# Residue replacements in a nanobody against a talin rod-segment protein

The target was the Talin 1-like rod-segment domain-containing protein from Gnathostomata.

Target sequence: MLFLFISSSFPLSLSPPLRDKAPGQRECDCSIDNINRCIRNIEQASLAAVSQNLASRDDISLEALQEQLTSTVQEIGYLIDPISTAARGEAAQLGHKVTQLAGYYEPLIRASVGVASKLQVHQQQMAFLDQTKTLAESALQMIYAAKEGGGNPKVWKNMGDRAKISCH

Starting nanobody, numbered sequentially along the chain: QVQLQESGGGLVQAGGSLRLSCAASGTTFSTLVMGWYRQAPGKQREWVAGIATRGDTAYADFVKGRFTISRDNAKNTVFLQMNSLKPEDTAVYYCNRLADLYGTGKTPWGKGTQVTVSS

Structure prediction before any mutation:
């Protein structure tokens, strides 16, 4: 298909200014960047763990980290349905909800790396960090789907299921 | 399913160099944190080096700056440049996802490539 300028490109501009984004799109892009940074942090923690250089979190107990992790995953789960709804017709709300979602990923990663740092078996450390990475990758999929103005119901359900699995 | 094929091993004198390659197929290789591992006869497989999706690297202490891991995501390939080789580096070398060392079973191990360092 040539969108060769017949309609959408030509009447708008052949040389658009730095493209203004639809409402909520900038927030989604910023959120994607934040979650990608979190994924890089997870990967660095995995490399540190396998090289026996993952520093233990002496400032907080394993129990407290697990509680932070569980609470954070719950909050992520609560946002899935609202994001799905906003993606279908509430563009300004979409950006706000996605920003809320992404905001939970830094504390999620900190808690997850903290838990991994207290596990004694490298297999457990690596498996846990891999699960955390998968949850973050699922959030990226959800945000990309939300940017397209709605989502496949299977995608939204899968995100919810992954959030519940990560609590365990 | 990801399939891995290691190559580049051989017999080399102590102090010599080898470059190992690992070709991957059947997946989006650029999203995987990859590692090199080795197993000497009668020993457990041990991690040698790792590389994250954007190029961050880590090395086992016994490497001591002698090995360099790298990747070419366009070619679905991971490399291990081994310099200043020692007889204790003699082993079969394998590549895999960093997480699969511990038996997730998602990516089967390849046959490996034999590195033999003579004194």
């Amino acid at each position: 298909m040539l969108f060769l300028f017949i309609s959408s490109s030509f009447p708008l501009s052949l040389s658009p200014p730095l493209r203004d984004k639809a409402p909520g799109q900038r927030e989604c892009d910023c959120s994607i960047d934040n979650i990608n940074r979190c994924i890089r942090n997870i990967e660095q923690a995995s490399l540190a763990a396998v090289s026996q250089n993952l520093a233990s979190r002496d400032d907080i107990s394993l129990e407290a980290l697990q509680e932070q992790l569980t609470s954070t995953v719950q909050e992520i789960g609560y946002l899935i349905d609202p994001i799905s709804t906003a993606a279908r017709g509430e563009a300004a709300q979409l950006g706000h909800k996605v920003t809320q979602l992404a905001g939970y990923y830094e504390p999620l990663i900190r808690a997850s790396v903290g838990v991994a740092s207290k596990l004694q078996v490298h297999q457990q450390q690596m498996a846990f960090l891999d699960q955390t990475k998968t949850l973050a990758e699922s959030a990226l999929q959800m945000i990309y789907a939300a940017k397209e103005g709605g989502g496949n119901p299977k995608v939204w359900k899968n995100m919810g299921d992954r959030a519940k699995i990560s609590c365990h | 399913q990801v399939q891995l094929q290691e190559s580049g091993g051989g017999l080399v004198q102590a102090g010599g160099s080898l470059r190992l390659s690992c070709a991957a197929s059947g997946t989006t290789f650029s999203t995987l944190v990859m590692g090199w591992y080795r197993q000497a006869p009668g020993k457990q497989r041990e991690w040698v080096a790792g590389i994250a999706t954007r190029g961050d690297t880590a090395y086992a202490d016994f490497v001591k700056g002698r090995f360099t891991i790298s990747r070419d995501n366009a070619k679905n390939t991971v490399f291990l440049q081994m310099n200043s080789l020692k007889p204790e580096d003699t082993a079969v070398y394998y590549c895999n996802r960093l997480a699969d060392l511990y038996g997730t079973g998602k990516t089967p191990w390849g046959k490996g490539t034999q590195v033999t360092v003579s004194s």

All structures and binding effects described here were computed rather than measured.

## Design 1

The nanobody received methionine in place of Val33, a CDR1 residue resting against target Glu43. The replacement was predicted to be tolerated, without benefit, so the starting nanobody remained the parent sequence. Methionine also reached target Ser46 and Leu47, but binder Leu98 lost those contacts, suggesting that packing was merely redistributed.

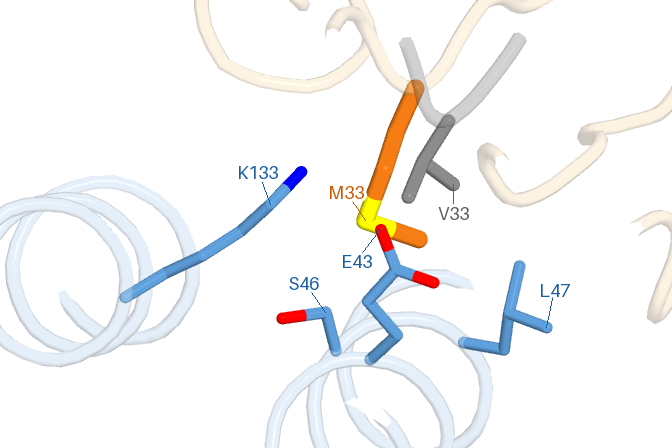
Methionine (orange) in place of Val33 (gray), with target Glu43, Ser46, Leu47 and Lys133 (blue). Dashes in these pictures mark polar contacts in a single prediction; the text counts only contacts that most of the models share.

## Design 2

Arginine was put in place of Gly50, which grazed target Leu47 from CDR2. This was predicted to be damaging. The nanobody bound differently in the model, with arginine forming a salt bridge to target Glu67 and hydrogen bonds to Ser71 and Gln74. The original arrangement probably lacked room for it.

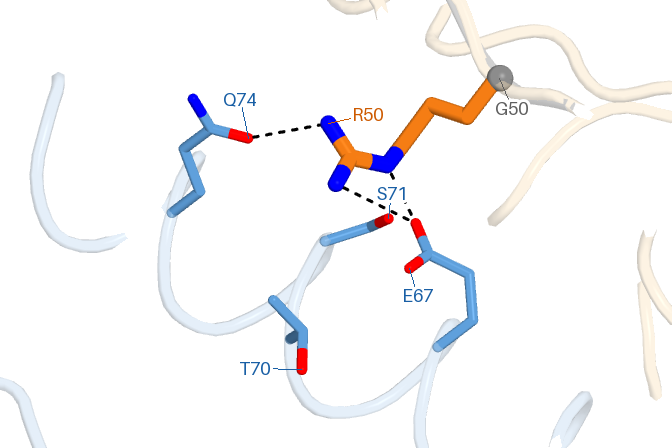
Arginine in place of Gly50, with the parent overlaid on the new pose, near target Glu67, Thr70, Ser71 and Gln74.

## Design 3

CDR2 received glutamate in place of Thr53, whose backbone and side chain both hydrogen-bonded to target Glu43. The predicted effect was severely damaging. No reliable binding arrangement emerged, plausibly because a hydrogen-bond donor had become a negative charge facing another.

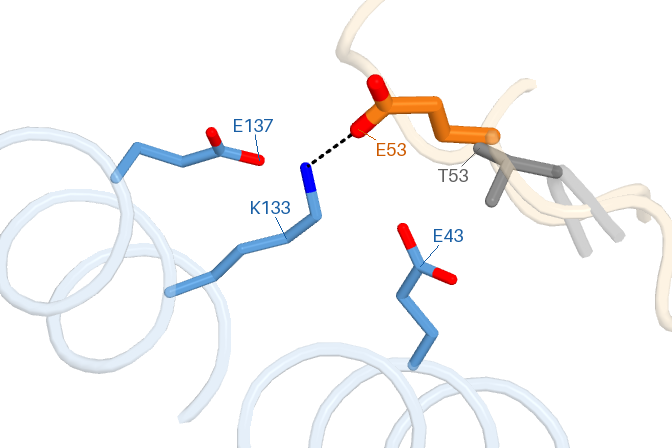
Glutamate in place of Thr53, with target Glu43, Lys133 and Glu137.

## Design 4

This design combined alanine in place of Thr31 (CDR1) with tryptophan in place of Arg97 (CDR3). The threonine backbone had hydrogen-bonded to target Lys133, and arginine had formed a salt bridge with target Asp130. The pair was predicted to be highly damaging, and the complex could not be modelled confidently. Alanine retains a backbone, making the lost charge pair or tryptophan's bulk likelier causes, although neither replacement was isolated.

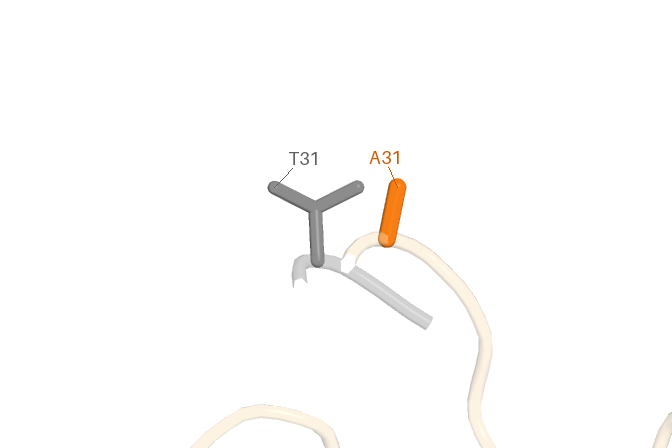
Alanine in place of Thr31, with no target residue near enough to draw.

## Design 5

Serine was tried in place of Thr53, the hydrogen-bonding partner of target Glu43. Predicted to be tolerated but no better, it was not adopted. Both hydrogen bonds survived while the packing disappeared, suggesting that the hydroxyl mattered more than threonine's methyl group.

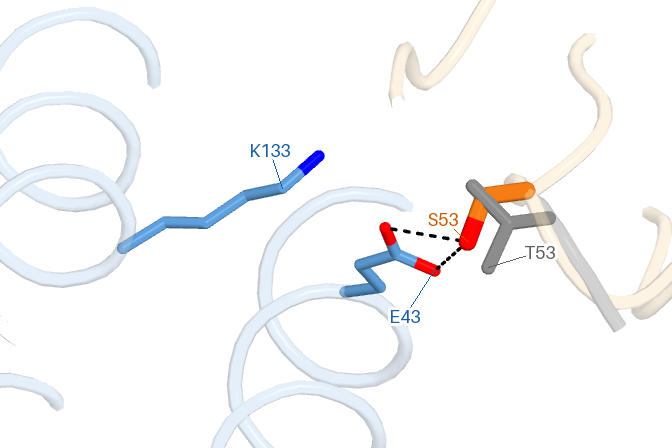
Serine in place of Thr53, with target Glu43 and Lys133.

## Design 6

Glutamate was put in place of Gly50, at the edge of target Leu47. The replacement was predicted to be severely damaging and left no dependable pose. Crowding a charged group against a hydrophobic side chain was a likely cause.

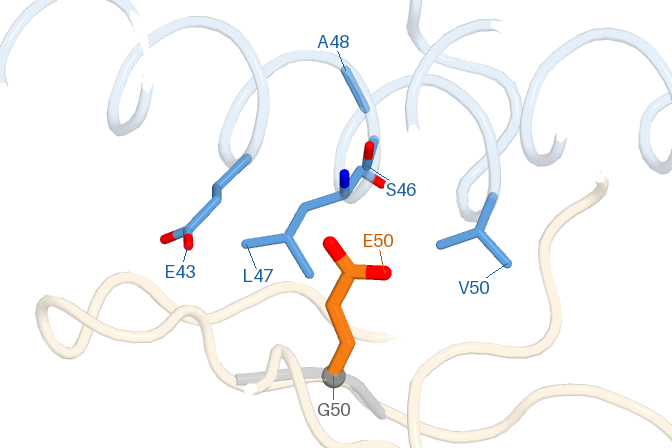
Glutamate in place of Gly50, overlaid on the parent pose, near target Glu43, Leu47 and Val50.

## Design 7

CDR3 received proline in place of Leu101, which had no consistent target contact. This was predicted to be advantageous, and the design became the parent sequence. The backbone at Pro101 now hydrogen-bonded to target Gln131. Proline restricts backbone rotation and may have held the loop in a suitable shape.

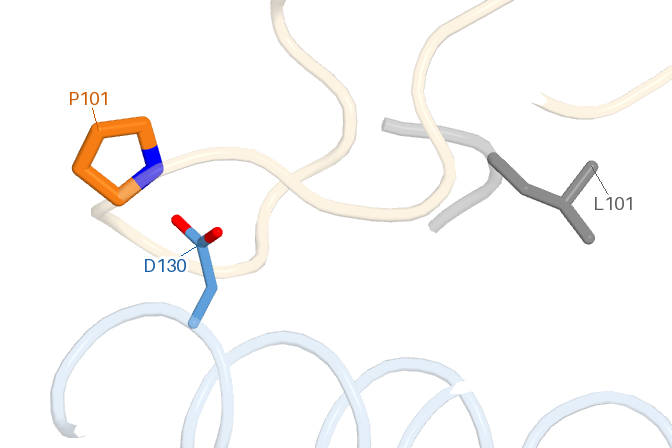
Proline in place of Leu101, with the earlier binder overlaid on the new pose, near target Asp130.

## Design 8

Asparagine in place of Ile51 (CDR2) accompanied serine in place of Ala99 (CDR3). Isoleucine had brushed target Leu47, while alanine lay against target Met126 and Asp130. The combination was predicted to be tolerated, and the parent sequence stood. Serine added a hydrogen bond to Asp130, but such a bond may only repay the cost of displacing water.

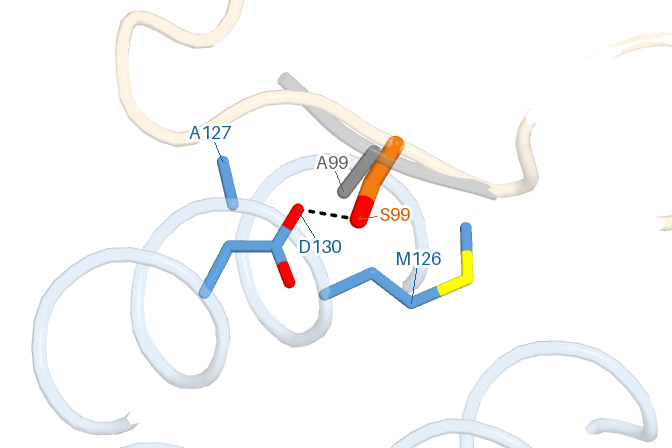
Serine in place of Ala99, with target Met126, Ala127 and Asp130.

## Design 9

Leucine in place of Gly50, near target Leu47, was paired with glutamine in place of Leu98, a CDR3 residue nestled among target Ser46, Leu47, Val50 and Met126. Together they were predicted to be strongly damaging. The nanobody found no convincing position, which could reflect crowding at position 50, a polar amide on a largely hydrophobic patch, or both.

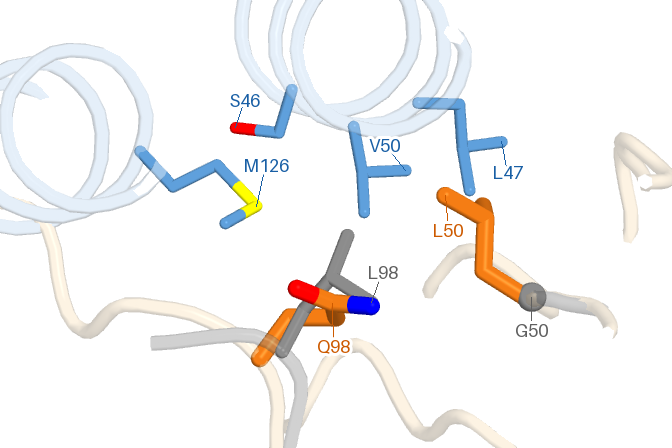
Glutamine in place of Leu98 and leucine in place of Gly50, overlaid on the parent pose, with target Ser46, Leu47, Val50 and Met126.

## Design 10

This design carried alanine in place of Arg54 (CDR2) and aspartate in place of Tyr102 (CDR3). Arginine had pressed against the similarly charged target Arg40, while tyrosine had no stable contact in this parent. The pair was predicted to be advantageous and joined Pro101 in the parent sequence. Alanine still touched Arg40, and aspartate found no steady partner. Relief of charge repulsion was a plausible reason, although the two contributions were not separated.

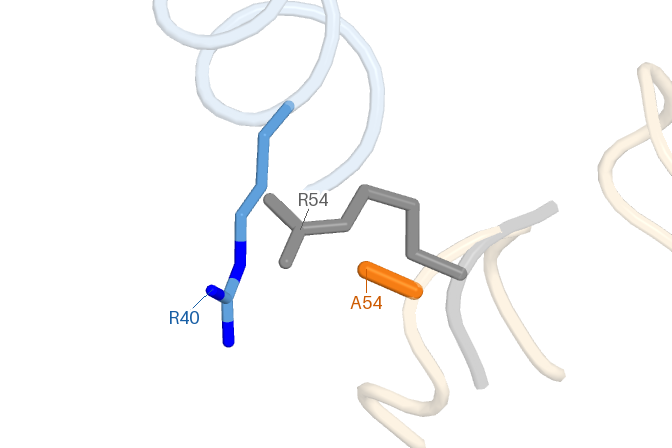
Alanine in place of Arg54, with target Arg40.

## Design 11

Phenylalanine was put in place of Ala58, a CDR2 residue lying against target Leu47. The predicted outcome was severely damaging, with no trustworthy pose. A space that fitted a methyl group probably could not accept an aromatic ring.

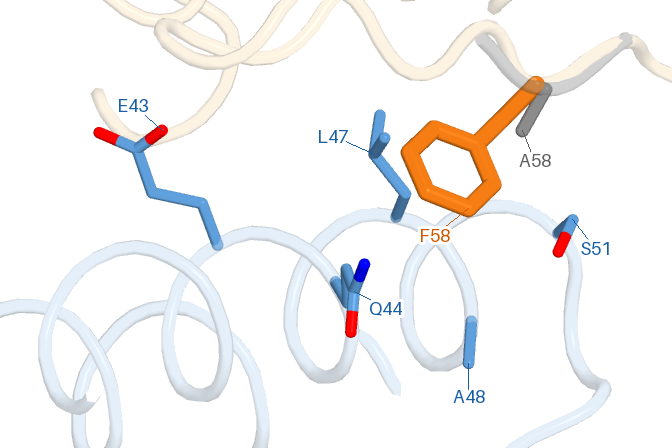
Phenylalanine in place of Ala58, overlaid on the parent pose, near target Gln44, Leu47 and Ser51.

## Design 12

Glutamine in place of Asp56 (CDR2) came with tyrosine in place of Arg97. The old residues had hydrogen-bonded to target Gln44 and paired with target Asp130, respectively. This design was predicted to be damaging. Glutamine touched Gln44 without the hydrogen bond, and tyrosine made no lasting contact, so either loss could have contributed.

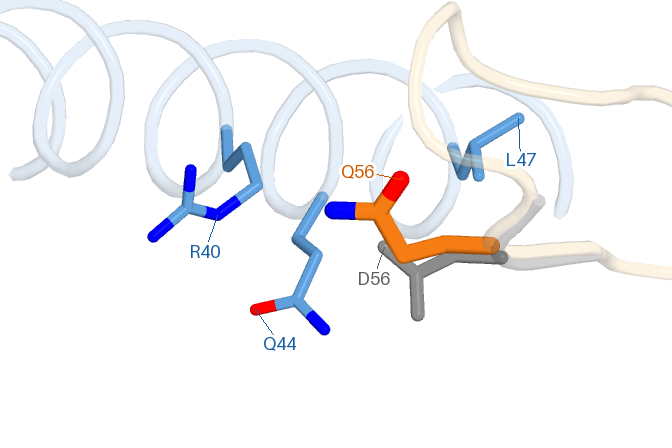
Glutamine in place of Asp56, with target Arg40, Gln44 and Leu47.

## Design 13

CDR2 received tyrosine in place of Ala52, which sat against target Glu43. The replacement was predicted to be tolerated but was not carried forward. The nanobody shifted, setting tyrosine against target Asn34, Ala102 and Gly103, so the result did not show that the ring fitted the original site.

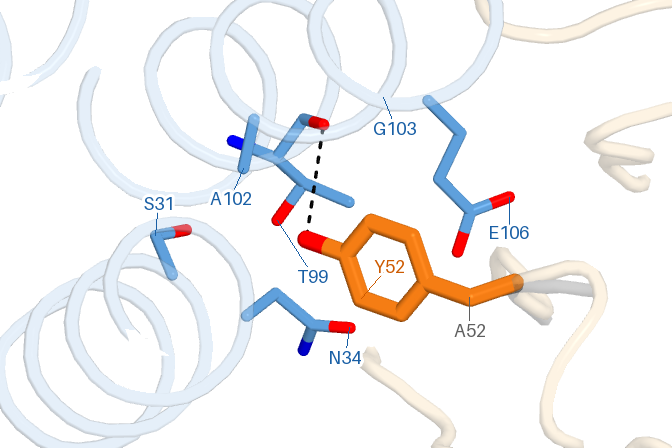
Tyrosine in place of Ala52, with the parent overlaid on the new pose, near target Asn34, Ala102 and Gly103.

## Design 14

Proline was tried in place of Val33, beside target Glu43. It was predicted to be highly damaging. Proline still touched Glu43, so the contacts did not explain the result; distortion of the local backbone was one possibility.

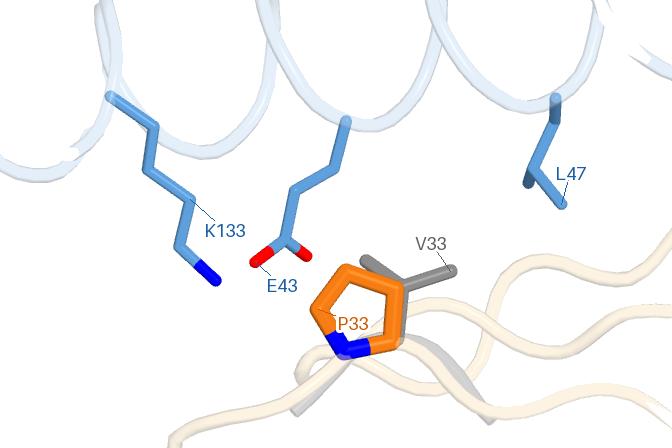
Proline in place of Val33, with target Glu43, Leu47 and Lys133.

## Design 15

Leucine in place of Gly50 was combined with isoleucine in place of Thr57. Both CDR2 residues had only skimmed target Leu47. The pair was predicted to be severely damaging and yielded no credible complex. Crowding at position 50 would fit the earlier designs, though isoleucine may have contributed.

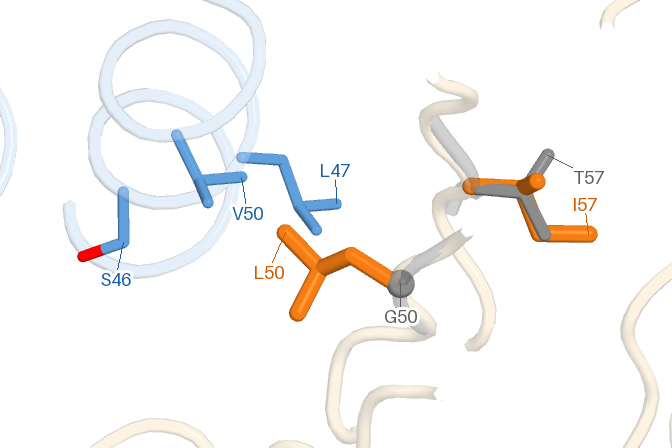
Leucine in place of Gly50 and isoleucine in place of Thr57, overlaid on the parent pose, with target Ser46, Leu47 and Val50.

## Design 16

Tyrosine in place of Gly50, bordering target Leu47, accompanied glutamine in place of Asp56, the hydrogen-bonding partner of target Gln44. The predicted effect was strongly damaging, and the nanobody could not be placed reliably. Bulk at position 50 was again a likely cause, perhaps compounded by losing aspartate.

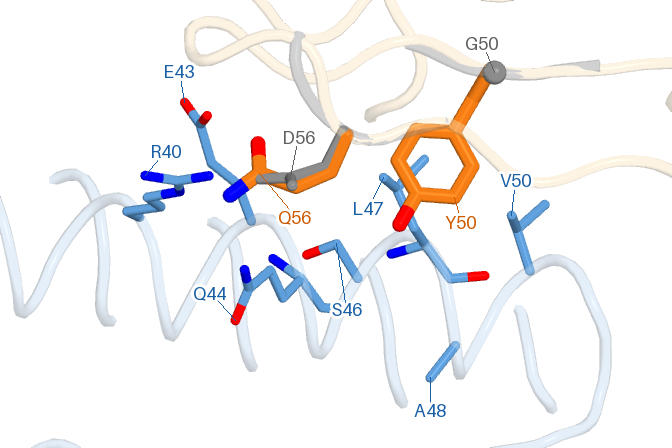
Glutamine in place of Asp56 and tyrosine in place of Gly50, overlaid on the parent pose, near target Arg40, Gln44, Leu47 and Val50.

## What the predictions favored

Design 10 was the best overall, with a confidently modelled interface and better predicted binding than the start. It carried alanine in place of Arg54, proline in place of Leu101 and aspartate in place of Tyr102.

Final sequence: QVQLQESGGGLVQAGGSLRLSCAASGTTFSTLVMGWYRQAPGKQREWVAGIATAGDTAYADFVKGRFTISRDNAKNTVFLQMNSLKPEDTAVYYCNRLADPDGTGKTPWGKGTQVTVSS

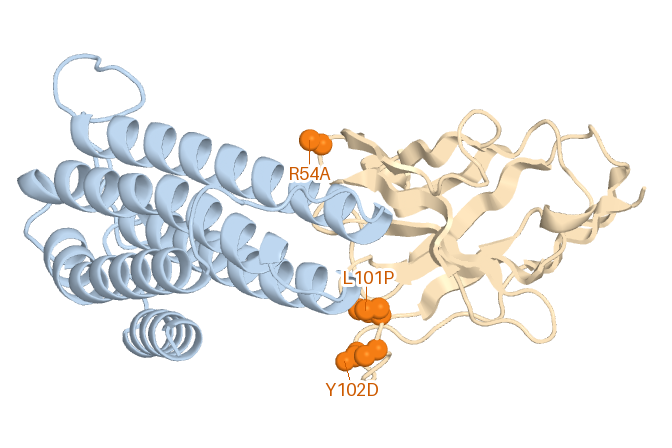
The final complex, with the target pale blue, the binder pale orange and the replaced side chains as orange spheres.

On this helical site, the predictions favored hydrophobic packing flanked by matched polar groups. Binder Leu98 covered target Leu47, Val50 and Met126, while framework Trp47 lay against target Val50 and Ser51. A small hydroxyl side chain at binder position 53 suited target Glu43. Binder Asp56 and Arg97 appeared worth keeping for target Gln44 and Asp130, although neither was replaced alone.

The predictions also favored proline at binder position 101 and, as a pair, Asp102 with a neutral Ala54 beside target Arg40. Near target Leu47 they preferred the binder's smallest residues, Gly50 and Ala58. They argued against bulk at those two positions, negative charge at position 53 and proline at position 33.